# A nanobody against ribosomal protein uL29

The bacterial large-subunit ribosomal protein uL29 posed an awkward chemical problem: a mostly helical surface with nonpolar side chains scattered among charges of both signs. Burying any of those charges without a partner would cost energy.

Target sequence: MAELKLKEIRRQLREMSDEDLRKEIAANRAALYDMRRQNALHQLKDTAAIRKARRQIARALTILRERELAREREGKK

Starting nanobody: QVQLQESGGGLVQAGGSLRLSCTTSGLTDILLSVSWFRQAPGEEREFVGAINLLSDRTDYADSVKGRFTISRDNAKNTFYLQMNSLKTEDTAVYYCAASLFLPRRSAKGYKYWGQGTQVTVSS

Computed backbone of the complex, before any changes:
């Protein structure tokens, strides 16, 4: 993945609230479940599709984790 | 940066057909979904249909299922909405939208929007 594309993805995710990120993660996990079923039926042409979907979910989770860690550092003061 | 531009709107008689286009440009590799919405005067944007860019699976609102079809042409970076058996109730401004996430029926899930194209269905 090109460095510019990943930078833009991260920028967009950081503009989202925690609540909106959690809603997208939940919806995307449900969609990923359907994609795995489609893959088991040999209906998924892109062999990297499952991995691409998982990576986007992971990127969103990383943003949430970064925010949680920042809050914990402030709370320990 | 991602840009979307719709085209193909116009005036058509009930029972007729029309094909809308949504041309995408910029950093389009970041996108996981493209969707069509429509908005009639005085109403909220209504979900029409969506395509999952990883699986090519499509989903449609009940009101258009069986009449509308989404397709794509990767060589042209273009998505199409084929609208058949048009009804006066289909009159609206049609928007294409795109997201970093897999499809949702809510407009709130979409970050990138075109300017819209008017479709008018006369009796």

Residues are numbered sequentially along each chain, not by an antibody scheme. Every structure and binding verdict here came from computation, not measurement. Each design added its swaps to the running best.

## CDR3 and its flanks

The first design combined L102F and Y112R. Binder Leu102 had lain against target Asn28, Ala31 and Met35, while Tyr112 grazed target Glu8 and Gln12. Predicted binding showed a large loss relative to the running best. No reliable pose emerged, so crowding by the new ring was only a guess.

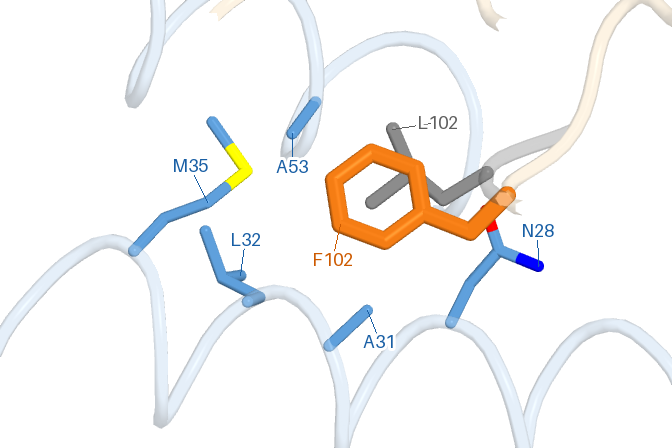
L102F overlaid on the earlier pose near target Asn28, Ala31 and Met35, with the old side chain gray, the new one orange and the target blue. These views use one predicted model apiece and draw its polar contacts as dashes; the text follows the consensus of the predictions, so the two can differ.

S55M came with R104T. Binder Ser55 had brushed target Met35, Gln38 and Leu44, and Arg104 had formed a salt bridge with target Glu24. This binder was predicted to underperform the running best badly. Met55 rested on target Met35, but Thr104 held no lasting contact, and the lost charge pair may have mattered.

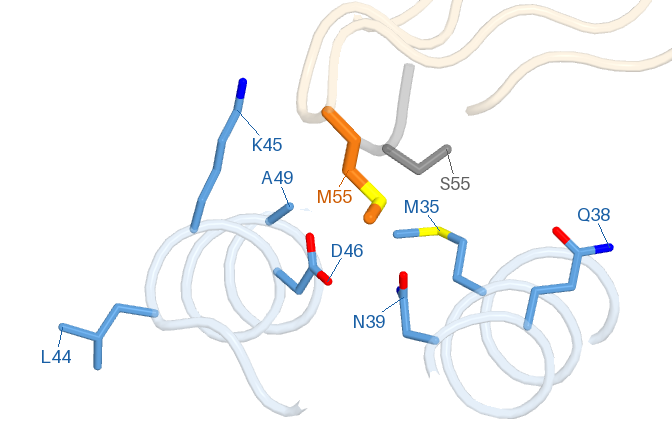
S55M beside target Met35, Gln38 and Leu44.

L27Q, S55R, L100H and R104D came next. Besides Ser55 and Arg104, they replaced binder Leu27, which lay on target Leu4 and Glu8, and Leu100, which lay on target Gln12. With the running best as baseline, they sharply lowered predicted affinity. The pose was unresolved, though Asp104 could have repelled target Glu24.

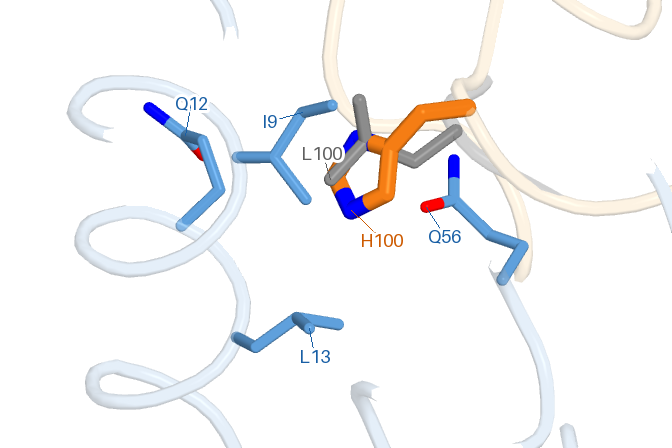
L100H overlaid on the earlier pose near target Ile9, Gln12 and Gln56.

D29Y and K111Q removed two binder charges: Asp29, against target Lys5, and Lys111, paired with target Glu15. The modelled result was a large loss in binding. No dependable complex formed, perhaps because both had complemented the target's charges.

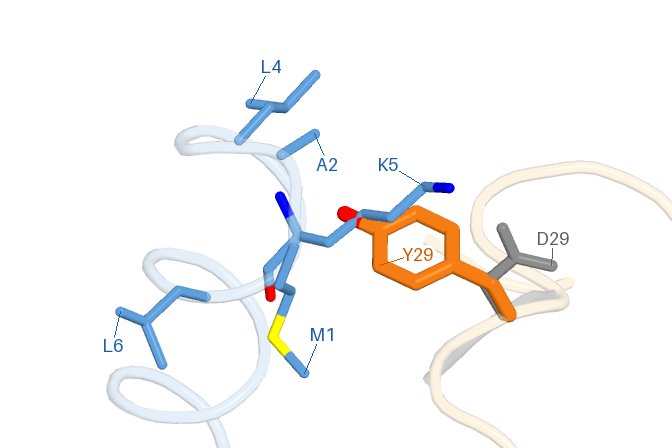
D29Y overlaid on the earlier pose near target Leu4 and Lys5.

## The middle of the interface

R57S, L102Q, A107P and G109S were made together. Binder Arg57 had bridged to target Asp34, close to the like-charged Arg37, and Leu102 had covered target Asn28, Ala31 and Met35. Ala107 had no stable contact, and Gly109 skimmed target Glu24. This binder was predicted to outperform the running best and replaced it.

The pose shifted. Gln102 settled against target Glu24, Ala27 and Asn28, with a backbone hydrogen bond to Glu24 and another hydrogen bond to Asn28. Ser57 only grazed target Asp34, and Pro107 and Ser109 made no steady contact. An amide plausibly suited this polar patch, and proline may have stiffened the loop, but no swap was isolated.

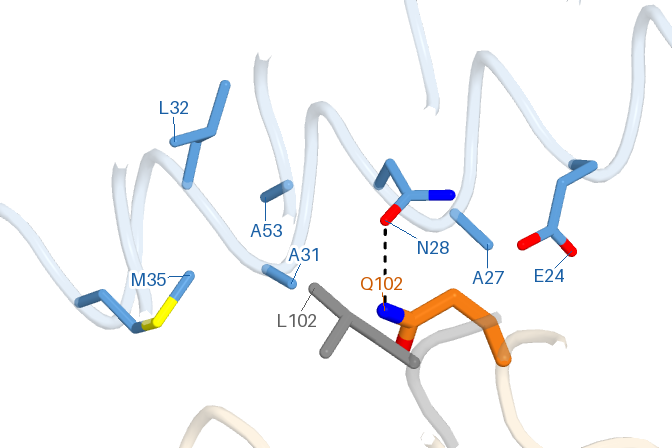
L102Q among target Glu24, Ala27 and Asn28.

F101W and R104K followed. Binder Phe101 had nestled among target Gln12, Leu13, Met16, Glu24 and Gln56, while Arg104 now bridged to target Asp20 and Glu24. Predicted affinity fell far below baseline, with no trustworthy pose. Tryptophan may have been too large, and lysine offers fewer hydrogen bonds than arginine.

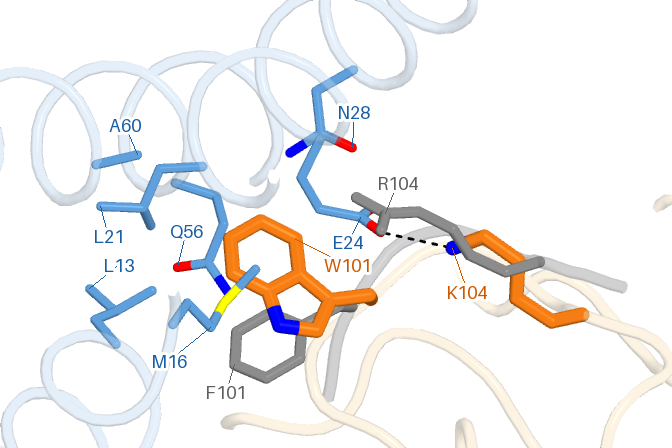
F101W and R104K with target Leu13, Met16, Glu24 and Gln56.

L54E and F101N changed that same phenylalanine and binder Leu54, which sat among target Met35, Ala49, Lys52 and Ala53. The computed result was a large loss in binding. No convincing pose remained, probably because polar groups had replaced two partly buried nonpolar ones.

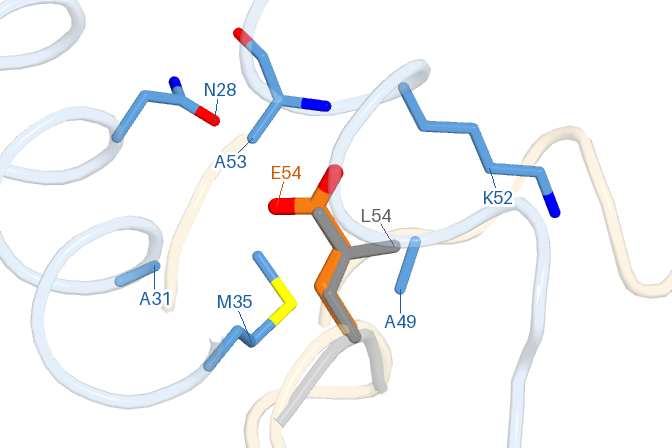
L54E overlaid on the earlier pose near target Met35, Ala49, Lys52 and Ala53.

Another design carried D29Y, L32F, L54F and L100G. Binder Asp29 had been paired with target Lys5, Leu32 lay on target Gln56, Leu54 occupied the Met35 patch, and Leu100 covered target Glu8, Ile9 and Gln12. It was predicted to trail the running best by far. Without a credible pose, the effects of added bulk, a lost charge and a deleted side chain could not be separated.

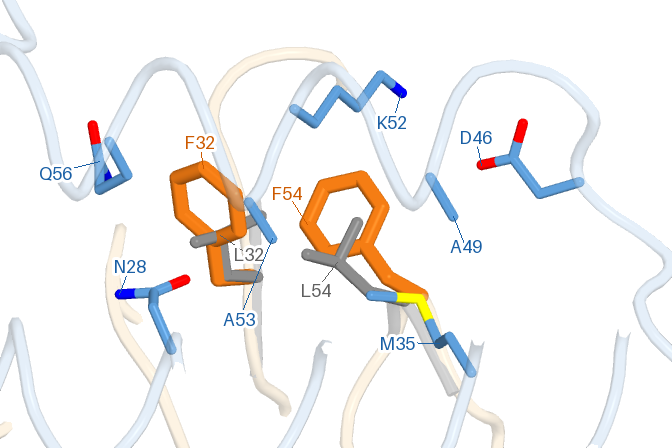
L54F and L32F overlaid on the earlier pose near target Met35, Lys52 and Gln56.

I30V and L100V trimmed binder Ile30, which lay on target Lys5 and Ile9, and the neighboring Leu100. They lowered predicted affinity. Val30 kept both contacts. Val100 retained target Gln12 and a backbone hydrogen bond to Gln56 but lost Glu8 and Ile9, suggesting that leucine's reach mattered.

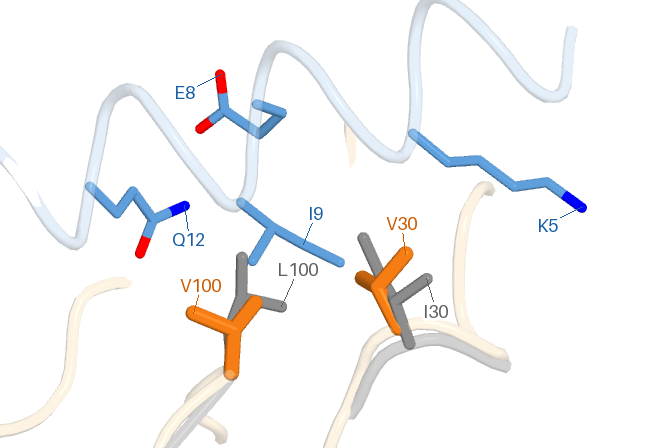
L100V and I30V against target Lys5, Glu8, Ile9 and Gln12.

## The rim of the site

S55N was paired with the reversion S57R. Binder Ser55 had a backbone hydrogen bond to target Gln38, and Ser57 hardly reached target Asp34. The result was a predicted gain in binding, and both swaps were kept. Asn55 preserved the Gln38 bond and added one to Asp34, while Arg57 regained its salt bridge despite the nearby target Arg37. Engaging one carboxylate from two positions probably helped. The earlier gain thus seemed not to have depended on losing Arg57.

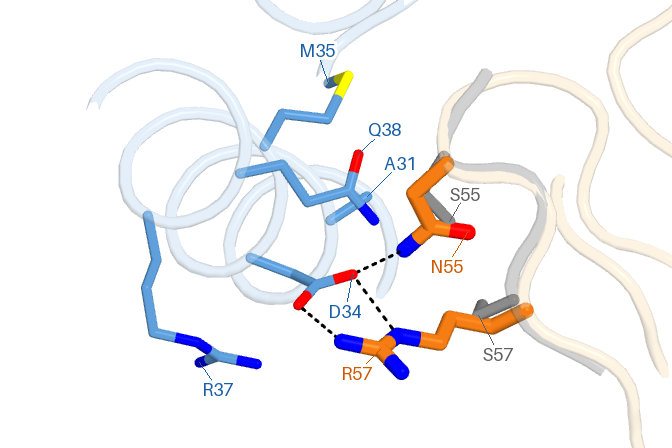
S55N and S57R around target Asp34, Arg37 and Gln38.

R104W and K111S replaced binder Arg104, now against target Lys23, and Lys111, which lay on target Gln12 near Arg11. This binder was predicted to fall well short of the running best. Trp104 stayed on Lys23 and Ser111 hydrogen-bonded to Gln12. Elsewhere, binder Ile30 lost target Ile9 and Phe101 lost target Gln56. Relieving like-charge pairs apparently did not offset looser packing.

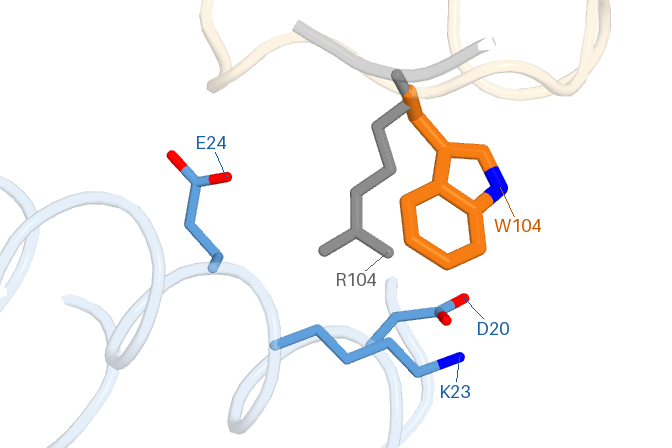
R104W beside target Asp20, Lys23 and Glu24.

L27F and L32Q altered CDR1, where Leu27 had touched target Met1 and Lys5, and Leu32 had lain on target Gln56. They raised predicted affinity and were carried forward. Phe27 added target Leu4 to its contacts, while Gln32 only skimmed polar neighbors, and binder Gln102 lost its hydrogen bond to target Asn28. The ring's wider nonpolar coverage was a plausible cause, though it was never tested alone.

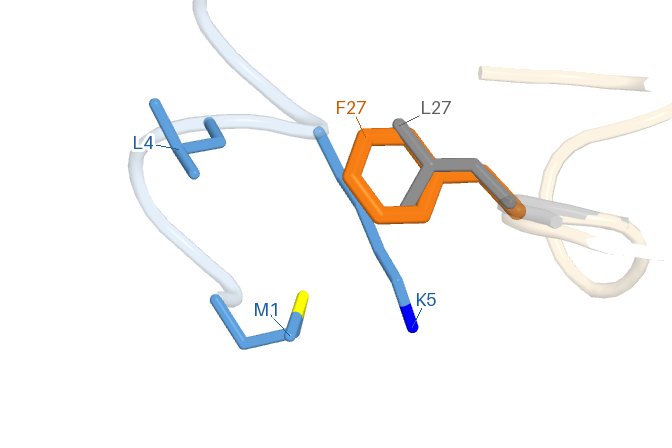
L27F against target Met1, Leu4 and Lys5.

Q32H came with K111S. Binder Gln32 had lightly touched target Glu24, Asn28, Lys52 and Gln56, and Lys111 had bridged to target Glu15. Modelled binding was about level with the running best, which stayed. His32 lay against Lys52 and Gln56, Ser111 hydrogen-bonded to target Gln12, and binder Gln102 recovered its Asn28 bond. The salt bridge was either dispensable or compensated, which cast suspicion on R104W in the previous K111S design.

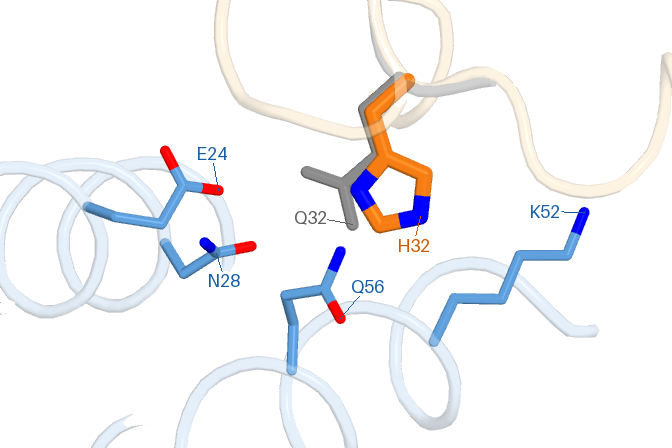
Q32H near target Asn28, Lys52 and Gln56.

## CDR2 and the base of CDR3

L54R was also combined with K111S, removing binder Leu54 from the Met35 patch and Lys111 from target Glu15. This binder was predicted to underperform the running best. Ser111 again bonded to target Gln12. Arg54 kept target Met35, Ala49 and Lys52 but lost Ala53. Since K111S had been tolerated alongside Q32H, the likelier cause was a poorly fitting positive side chain beside Lys52.

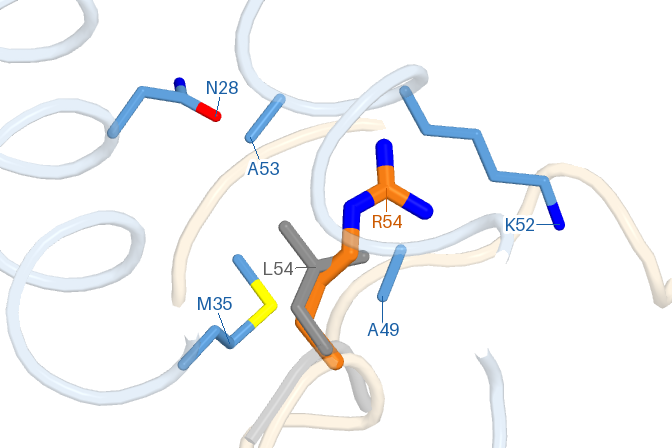
L54R among target Met35, Ala49, Lys52 and Ala53.

L54I and N55K changed that leucine and binder Asn55, which hydrogen-bonded to target Asp34 and Gln38. Predicted affinity dropped steeply. Ile54 held only target Met35, and Lys55 lay on target Ala31 with both bonds gone. Branching nearer the backbone seemed to spoil the fit at 54, although either swap could have dominated.

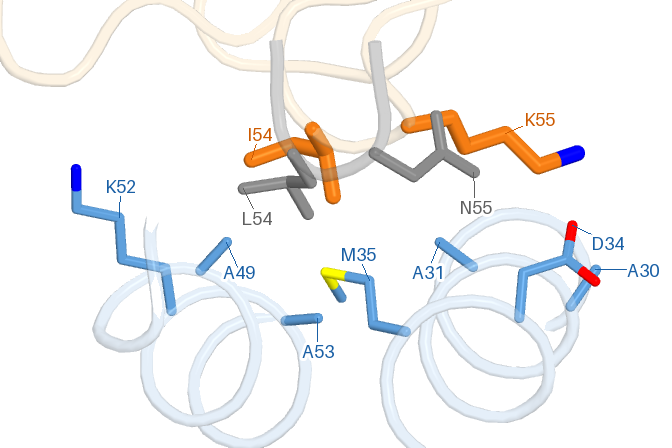
L54I and N55K near target Ala31, Asp34 and Met35.

D56K and Y112F replaced binder Asp56, which grazed target Lys45, and Tyr112, which hydrogen-bonded to target Gln12. The computed result was near parity in binding, and neither swap was kept. Lys56 brushed target Asp46, and Phe112 skimmed target Glu8 and Gln12. Both positions appeared peripheral.

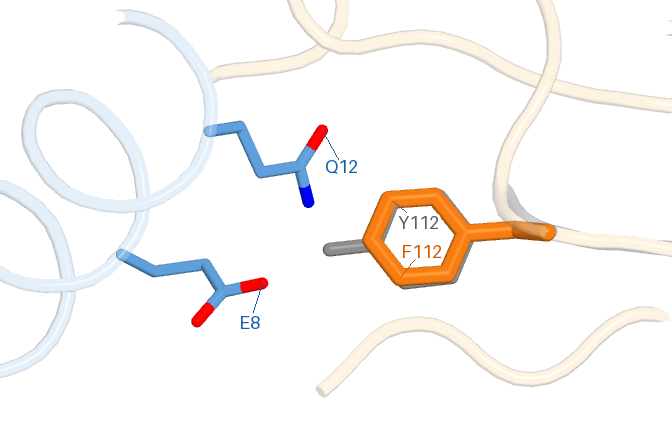
Y112F beside target Glu8 and Gln12.

## What the target wants

The best design carried L27F, L32Q, S55N, L102Q, A107P and G109S. It was predicted to bind far better than the start, with a confidently modelled interface.

Final nanobody: QVQLQESGGGLVQAGGSLRLSCTTSGFTDILQSVSWFRQAPGEEREFVGAINLLNDRTDYADSVKGRFTISRDNAKNTFYLQMNSLKTEDTAVYYCAASLFQPRRSPKSYKYWGQGTQVTVSS

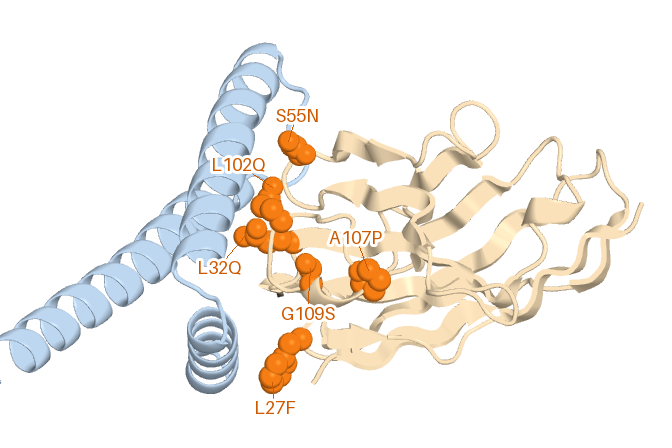
The final complex, with the target pale blue, the binder pale orange and side chains changed from the start as orange spheres.

The predictions favored closely fitted nonpolar anchors: binder Phe27 on target Met1 and Leu4, Ile30 and Leu100 around target Ile9, Phe101 on target Leu13 and Met16, and Leu54 between target Met35 and Ala53. Around these they favored polar partners: binder Asp29 for target Lys5, Asn55 and Arg57 for target Asp34, and Gln102 along target Glu24 and Asn28. Every design replacing binder Arg104 fared far worse, although its final contact with target Lys23 did not explain why.

Binder positions 56, 111 and 112 looked more forgiving, and 32 accepted glutamine or histidine. The predictions argued against charge or altered shape at 54, shorter or polar residues at 100, replacement of Phe101, tyrosine at 29 and long side chains at 55. Because the swaps always came in groups, each of these single-position preferences remains an inference.